# Substitutions in a minibinder against a Dyella DUF3077 protein

The target is a DUF3077 domain-containing protein from Dyella, and the sequence used may be just one domain of it.

Target sequence: MSLHSRDTWIALHTQYYVDPKANHHGLMMDAHILLDSAHGMVQMLGDTISEGDMINNDRMASALHGIALLVEMGRRCVAQAELRMMLANHG

Starting design, an 88-residue minibinder: SKSLVEAAIKAAESFAPHGLRVDLPAEEAESYLSFMLSLAKKNEDEEALEKMAPLFYFVRESYKRENGDGDGEEDFSDELEELAEALS

Predicted starting complex, target first:
């Protein structure tokens, strides 16, 4: 079965999809990387603000929206990993 | 600059998700990167680009989906060069 068919992927949101064959370990690894990315980006923005650099509000807002996306994706990957781990263990 | 584009491509290649896919318009994904990329360039902080690997990956994947052919990787490289030039 082709995993590239959108008919077989499970949508977590209109923009996020999870491979139905992914196990909890892979989803947790993805979540870790996504959250680590969000954490690093927040630190960079905080450092920039601390240094007193002039920042365009619209550009800052876009960066924050990207960070929010990474956090939301990580959060949903964790939730899916938990569900799959529970189903795999049968309780 | 050329080294920034090469680092961004390398960062995108380093993220290999195990079960997640994101279906974002390329322009939306790029808007999330634009300011962070300018900060990394201004600070000459190539290590920071690795922290943005998922976003670079999403942009590359968006171009591949939008083109539907084998040119998506080149479109990603061209767009990164345009972003890097605009940040100069």
């Amino acid at each position: 079965m082709s995993l590239h068919s959108r008919d077989t992927w499970i949508a977590l949101h209109t923009q996020y999809y999870v491979d139905p064959k992914a196990n909890h370990h892979g989803l947790m690894m993805d979540a870790h990387i996504l959250l680590d990315s969000a954490h690093g980006m927040v630190q960079m923005l905080g450092d920039t603000i601390s240094e007193g650099d002039m920042i365009n509000n619209d550009r800052m807002a876009s960066a924050l929206h990207g960070i929010a996306l990474l956090v939301e994706m990580g959060r949903r990957c964790v939730a899916q990993a938990e569900l799959r781990m529970m189903l795999a263990n049968h309780g | 600059s050329k080294s920034l584009v090469e680092a961004a491509i390398k960062a995108a290649e380093s993220f290999a998700p195990h079960g997640l896919r994101v279906d974002l318009p390329a322009e939306e994904a790029e808007s999330y990167l634009s300011f962070m990329l300018s900060l990394a360039k201004k600070n000459e902080d190539e290590e920071a680009l690795e922290k943005m690997a998922p976003l670079f990956y999403f942009v590359r994947e968006s171009y591949k989906r939008e083109n539907g052919d084998g040119d998506g990787e080149e479109d990603f490289s061209d767009e990164l060069e345009e972003l890097a030039e605009a940040l100069s």

All structures and effects on binding here are plausible guesses from a structure prediction model, not measurements.

The binder's strand, residues 20 to 24, pairs with the target's strand at Q15 and Y17, and the loop before it hydrogen-bonds to target D19 and D30. The binder's second and third helices lie against the target's helices, meeting mostly nonpolar residues such as L34, M41, L45, L70 and M73.

Each mutant is made from and compared with the parent, the best design so far. Substitutions are always in the binder, and are carried forward only when a mutant becomes the parent.

## P17R/R21F/Y32V/K51L

P17 grazes target D30, R21 pairs with target Y17 and rests on W9, Y32 lies against target H65, G66 and L69, and K51 forms a salt bridge with target D36. What does P17R/R21F/Y32V/K51L do?

Result: Computed binding goes down sharply, and the binder cannot be placed reliably. The responsible substitution cannot be singled out.

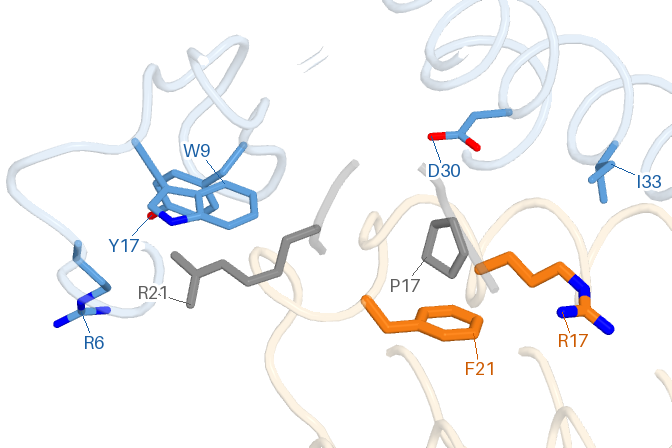
R21F and P17R, overlaid on the parent's pose near target W9, Y17 and D30, with old side chains gray, new ones orange and target residues blue. Throughout, dashed lines are the polar contacts of just the one model drawn; the discussion ignores those that don't recur across predictions.

## L39H/F58R

L39 rests on target T48, and F58 on target M73. How does the more polar L39H/F58R fare?

Result: It is a far poorer predicted binder, with no dependable pose. Arginine probably suits the nonpolar surface at target M73 badly, though histidine may contribute.

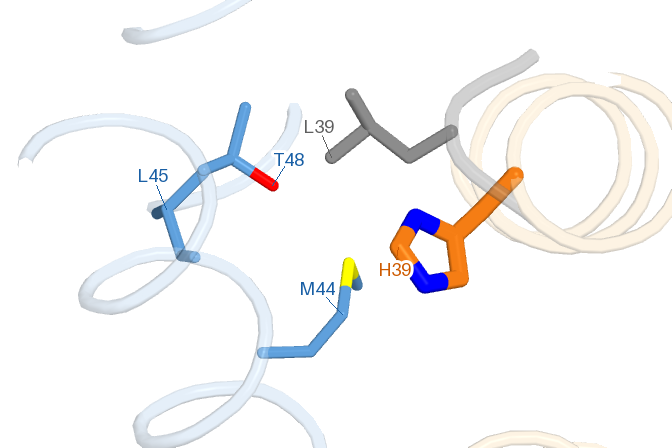
L39H beside target M44, L45 and T48.

## P17E/L20E/D23A/Y32E

L20 nestles against target L34, M73 and C77, and D23 pairs with target Q15. P17 and Y32 lie by target D30 and L69, respectively. What follows from P17E/L20E/D23A/Y32E?

Result: The predicted loss is large, and the pose becomes uncertain. Burying glutamate in place of L20 is a plausible cause, since a charge shedding its water needs a polar partner.

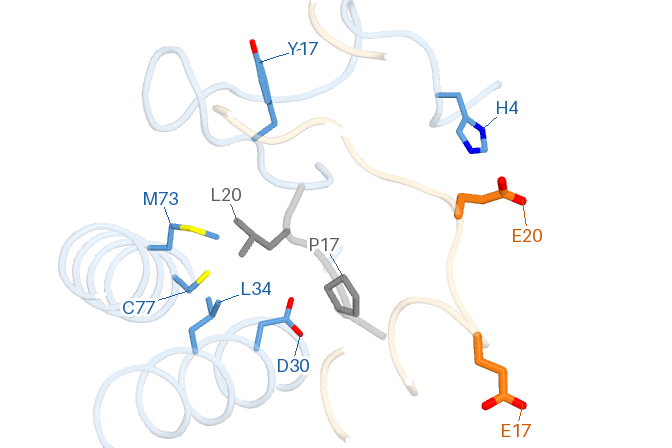
L20E and P17E, overlaid on the parent's pose near target D30, L34, M73 and C77.

## S31L/F35E/K42N/P54D

F35 sits among target L45, I55, R59 and M60, and P54 against target L34 and S37. S31 and K42 only brush target S62 and D53, respectively. What is the effect of S31L/F35E/K42N/P54D?

Result: Predicted affinity is much lower, and no trustworthy complex emerges. Acids at 35 and 54 would both face largely nonpolar surface, which may explain it.

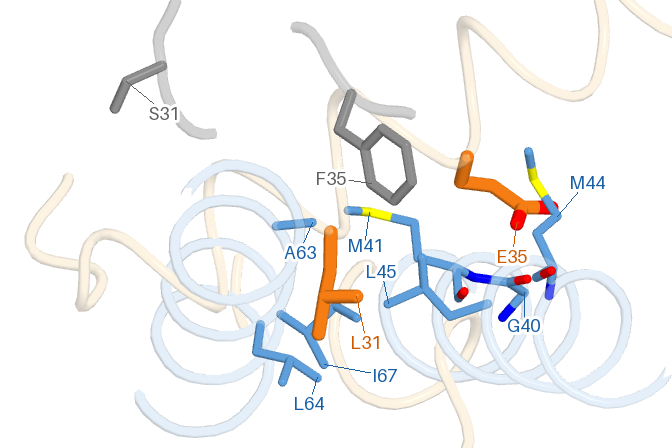
F35E and S31L, overlaid on the parent's pose near target M41, L45 and A63.

## L55K/F58K

L55 contacts target M41 and L70, and nearby F58 contacts target M73. What happens with L55K/F58K?

Result: The pair is computed to be very unfavorable, leaving the binder's position unresolved. Lysine's charged tip is probably a poor match for these methionines and leucine.

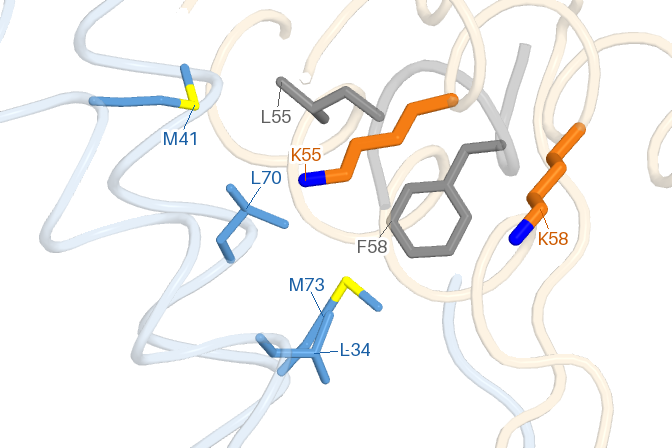
L55K and F58K, overlaid on the parent's pose near target L34, M41, L70 and M73.

## P17E/L39R

P17 lightly touches target D30, while L39 leans on target T48. How does P17E/L39R compare?

Result: Computed binding goes far down, with no reliable placement. Glutamate may repel target D30, or arginine may fit poorly where leucine sat.

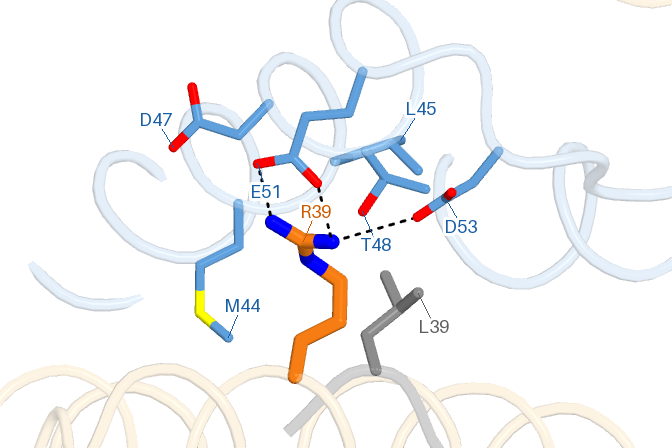
L39R near target M44, D47, T48 and E51.

## S38D/F58K

S38 just reaches target R59, and F58 covers target M73. What does S38D/F58K bring?

Result: It brings a large predicted loss and an uncertain pose. Although F58 is never changed alone, each mutant with a charge there fares this way, suggesting that the site needs a nonpolar group.

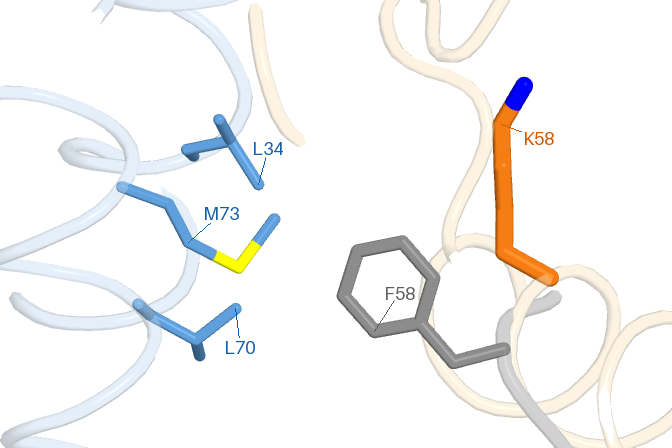
F58K, overlaid on the parent's pose near target L34, L70 and M73.

## L20K/Y32I

L20 lies on target L34, M73 and C77, and Y32 on target H65, G66 and L69. What comes of L20K/Y32I?

Result: Predicted affinity is far lower, and the binder sits differently. K20 makes a backbone hydrogen bond with target R76, and I32 meets target S62 and A63. The nonpolar patch that held leucine probably cannot accommodate a charge.

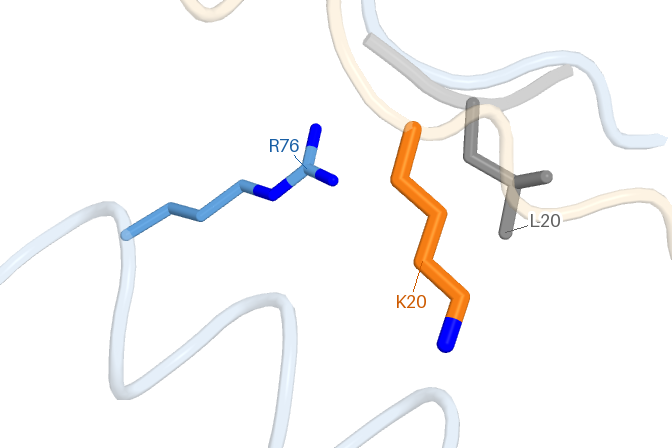
L20K near target R76, with the parent overlaid on the mutant's pose.

## G19K/Y32S

G19 hydrogen-bonds through the backbone to target D19 and D30, and Y32 spreads over target H65, G66 and L69. How does G19K/Y32S do?

Result: The mutant is a poorer predicted binder. K19 rests on target W9 and D19 without glycine's hydrogen bonds, and binder H18 loses its backbone bond to target D30. S32 bonds to the backbone of target S62 but lacks the ring's packing. The loop may need glycine's flexibility, though either substitution could be responsible.

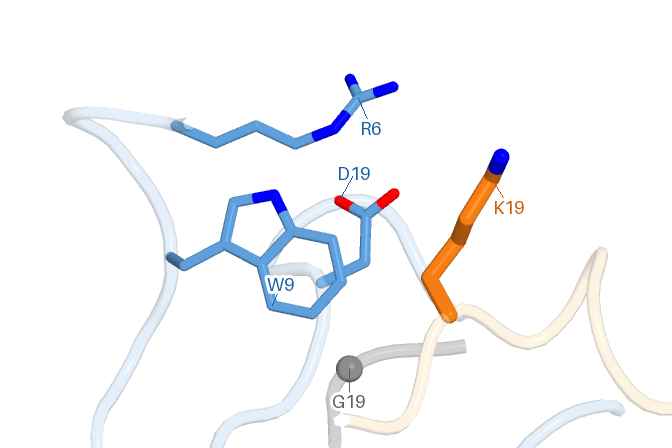
G19K near target R6, W9 and D19, with the parent overlaid on the mutant's pose.

## F35Y/K42A

F35 contacts target L45, I55, R59 and M60, while K42 skims target D53. What does F35Y/K42A do?

Result: Computed binding is about unchanged, so the parent stays. Y35 contacts target L45, R59 and A63, and A42 has no lasting contact. Tyrosine's ring apparently does much the same job, and K42 seems to add little.

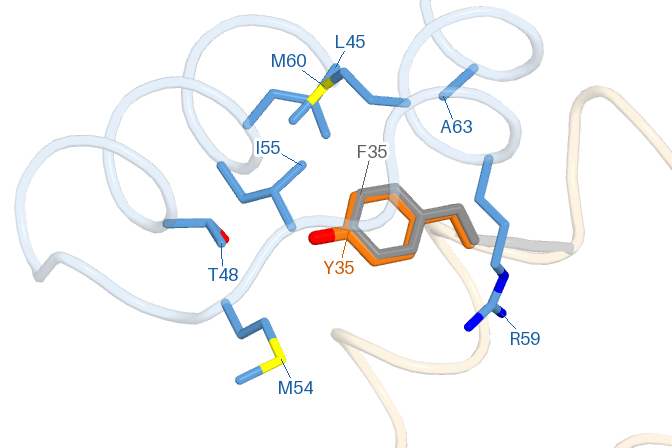
F35Y among target L45, I55, R59, M60 and A63.

## L20R/V22S/K42Y/L87Q

L20 and V22 share target M73, with L20 also on target L34 and C77, and V22 on target Y16. K42 and L87 graze target D53 and R59, respectively. What follows from L20R/V22S/K42Y/L87Q?

Result: Computed binding goes down steeply, and the model settles on no clear pose. Stripping the strand of nonpolar side chains is a likely cause, consistent with glutamate and lysine at 20.

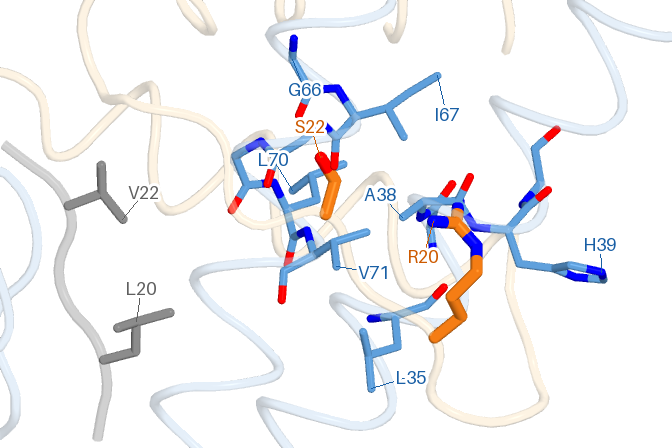
L20R and V22S, overlaid on the parent's pose, with target residues including S37, I67 and L70.

## R21K/L24K/E28M/K51R

R21 rests on target W9 and Y17, L24 and more faintly E28 touch target Q15, and K51 bridges to target D36. How does R21K/L24K/E28M/K51R fare?

Result: Predicted affinity holds level, and the parent is kept. K21 and K24 pair with the target strand, M28 brushes target H13, and R51 keeps the salt bridge and adds a hydrogen bond to target H39. Binder F35 and M36 lose some packing, which may offset the additions.

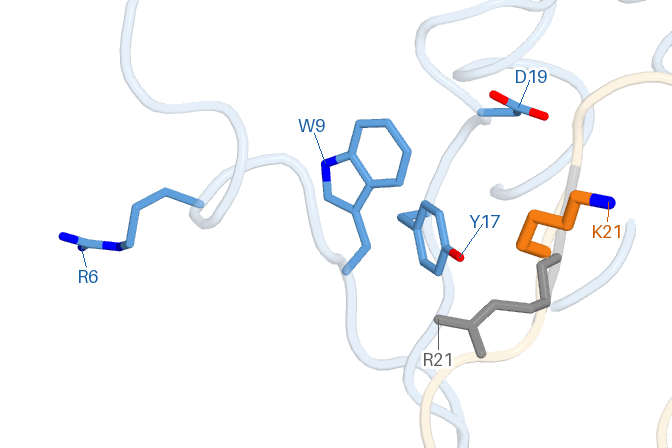
R21K beside target R6, W9, Y17 and D19.

## M36W/M52Q

M36 lies among target M41, M44, L45 and A63, and M52 touches target M41. What is the effect of M36W/M52Q?

Result: Computed binding goes up, and this mutant becomes the parent. W36 contacts target M41, M44, A63 and now I67, while Q52 meets target M41 and M44. Binder S31 gains hydrogen bonds to target S62, and binder L55 loosens from target L70. The broad tryptophan ring may fill this hydrophobic surface better, but neither substitution is tested alone.

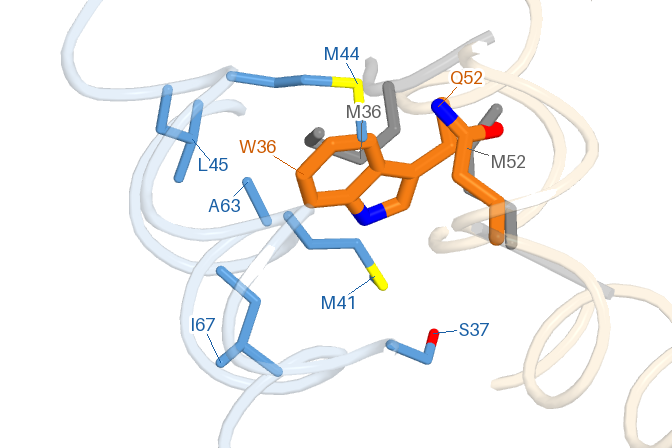
M36W and M52Q near target M41, M44, A63 and I67.

## H18V/R21D

H18 hydrogen-bonds to target D30 and touches G26 and M29. R21 rests on target W9 and Y17, close to the like charge of target R6. What happens with H18V/R21D?

Result: There is no clear predicted gain or loss, and the parent stands. V18 merely touches target D30, while D21 keeps target W9 and the backbone pairing with Y17. Relieved repulsion may balance the lost hydrogen bonds, or neither side chain may matter much.

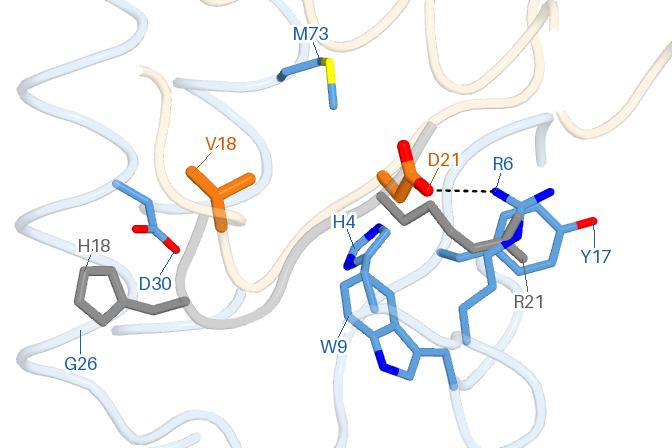
R21D and H18V near target R6, W9, Y17 and D30.

## L55R/F58W

In this parent, L55 only skims target M41, L69 and L70, while F58 sits against target L34, L70 and M73. What does L55R/F58W bring?

Result: It is a much poorer predicted binder, with no convincing pose. Arginine puts a charge beside nonpolar residues, and tryptophan may be too bulky here.

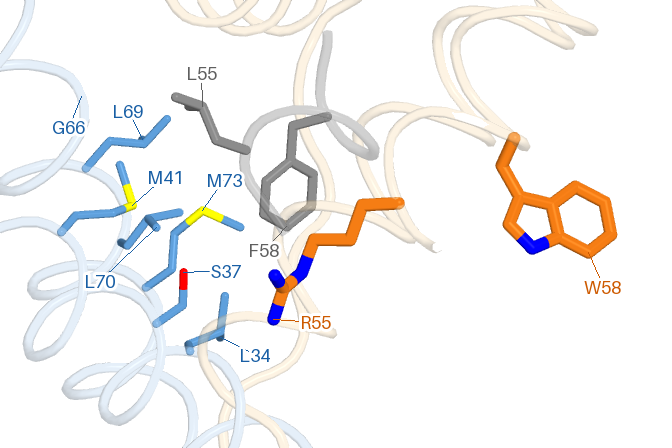
F58W and L55R, overlaid on the parent's pose near target L34, M41, L70 and M73.

## G19K/S34R/F35L/K51E

G19 bonds to target D19 and D30, S34 grazes target R59, F35 contacts target L45, R59 and A63, and K51 bridges to target D36. How does G19K/S34R/F35L/K51E compare?

Result: The set is computed to be strongly unfavorable. K19 keeps the bond to target D19 but not D30, R34 finds no steady partner, and L35 no longer reaches target L45. E51 gives up the salt bridge and may repel target D36. These losses probably add together.

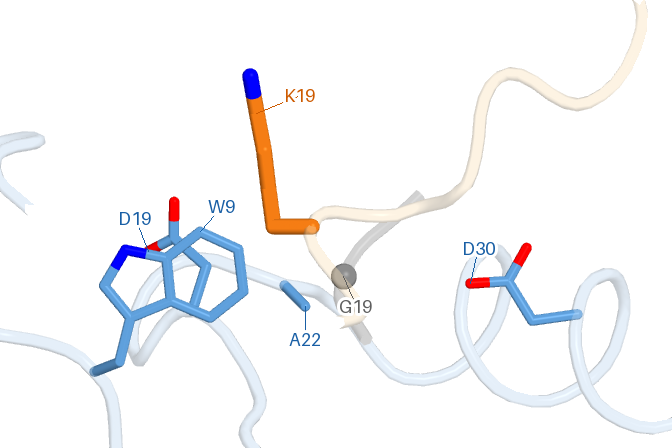
G19K beside target W9, D19, A22 and D30.

## H18Q/K51T

H18 bonds to target D30 through both side chain and backbone. K51 bridges to target D36, bonds to S37 and touches G40. What comes of H18Q/K51T?

Result: Predicted affinity is higher, making this the new parent. Q18 keeps the backbone bond to target D30 but not the side-chain one. T51 keeps target S37 and G40 and, along with binder L39, gains target M44. The salt bridge appears dispensable, perhaps because closer packing compensates.

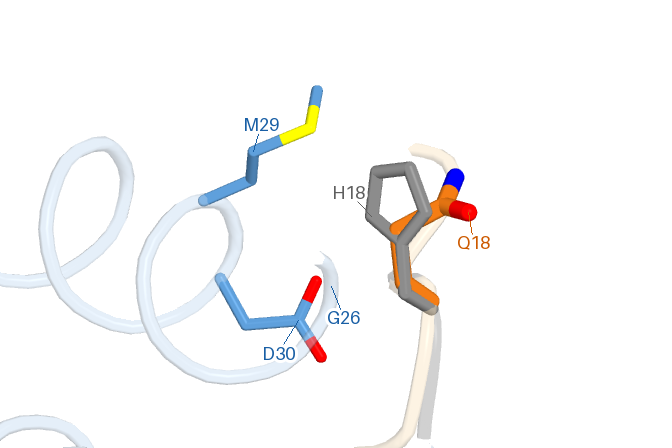
H18Q beside target G26, M29 and D30.

## Q18H/L20V/R21G/K64R

Q18 touches target G26 and D30, L20 lies on target M73 and C77, R21 pairs with and rests on target Y17, and K64 has no steady contact. What does Q18H/L20V/R21G/K64R do?

Result: This is a predicted gain, and the mutant takes over as parent. The restored H18 regains target M29 and its side-chain bond to D30. V20 keeps target M73 and C77 and also packs against D30, G21 retains the backbone pairing, and R64 stays clear of the target. Valine is nonpolar and favors strands, which may help, but the credit cannot be divided.

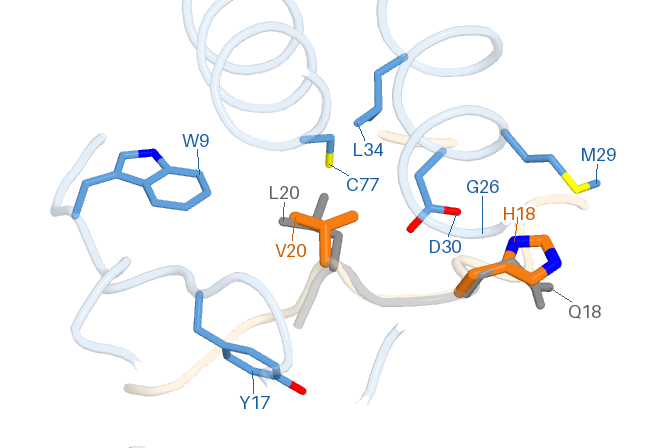
L20V and Q18H near target G26, M29, D30 and C77.

## H18F/E27N/F35L/W36Y

H18 bonds to target D30, and E27 has no lasting contact. F35 lies on target L45, I55 and A63, and W36 on target M41, A63 and I67. How does H18F/E27N/F35L/W36Y fare?

Result: Computed binding goes down heavily, and the pose is unreliable. Shrinking both 35 and 36 may leave the hydrophobic surface underfilled, and phenylalanine may crowd the loop at 18.

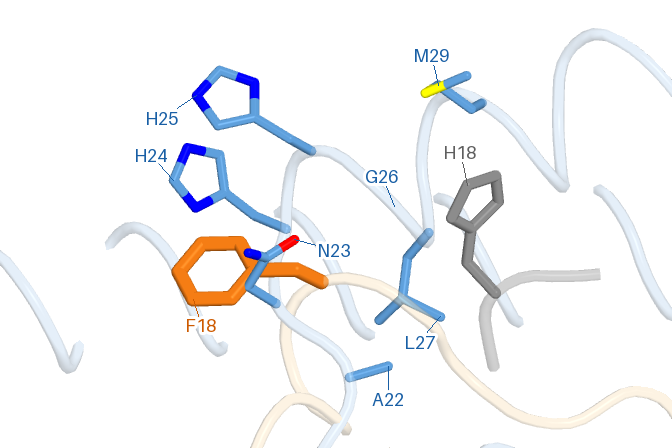
H18F, overlaid on the parent's pose near target H25, G26 and M29.

## The best design

The best design carries L20V/R21G/M36W/K51T/M52Q/K64R, with histidine back at 18. It is a far better predicted binder than the start, and its interface is modelled with confidence.

Final sequence: SKSLVEAAIKAAESFAPHGVGVDLPAEEAESYLSFWLSLAKKNEDEEALETQAPLFYFVRESYRRENGDGDGEEDFSDELEELAEALS

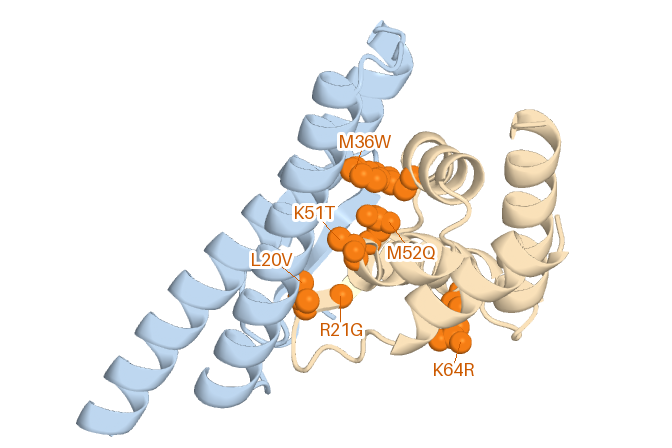
The whole final complex, with the target pale blue, the binder pale orange and side chains that differ from the start as orange spheres.

## What this target wants

The predictions favor a paired strand combined with broad nonpolar packing. Since every mutant combines substitutions, the preferences at single positions are inferences.

The binder's backbone should pair with target Q15 and Y17, with glycine at 19 bonding to target D19 and D30. Position 20 suits valine or leucine against target M73 and C77. Position 21 accepts arginine, lysine, aspartate or glycine, so its backbone seems to matter most. Histidine at 18 bonds to target D30, although glutamine and valine are tolerated.

On the helices, the predictions favor phenylalanine or tyrosine at 35 by target L45 and A63, tryptophan at 36 by target M41 and I67, and phenylalanine at 58 on target L34, L70 and M73. Threonine at 51 and glutamine at 52 fit by target M44 and M41, with no need for a salt bridge to target D36. Y32, L39 and P54 are best kept, as every mutant replacing one is a predicted loss.

The main thing to avoid is charge facing the nonpolar surface, at binder positions 20, 35, 39, 54, 55 and 58. Lysine at 19 and leucine at 35 also appear only in poorer predicted binders.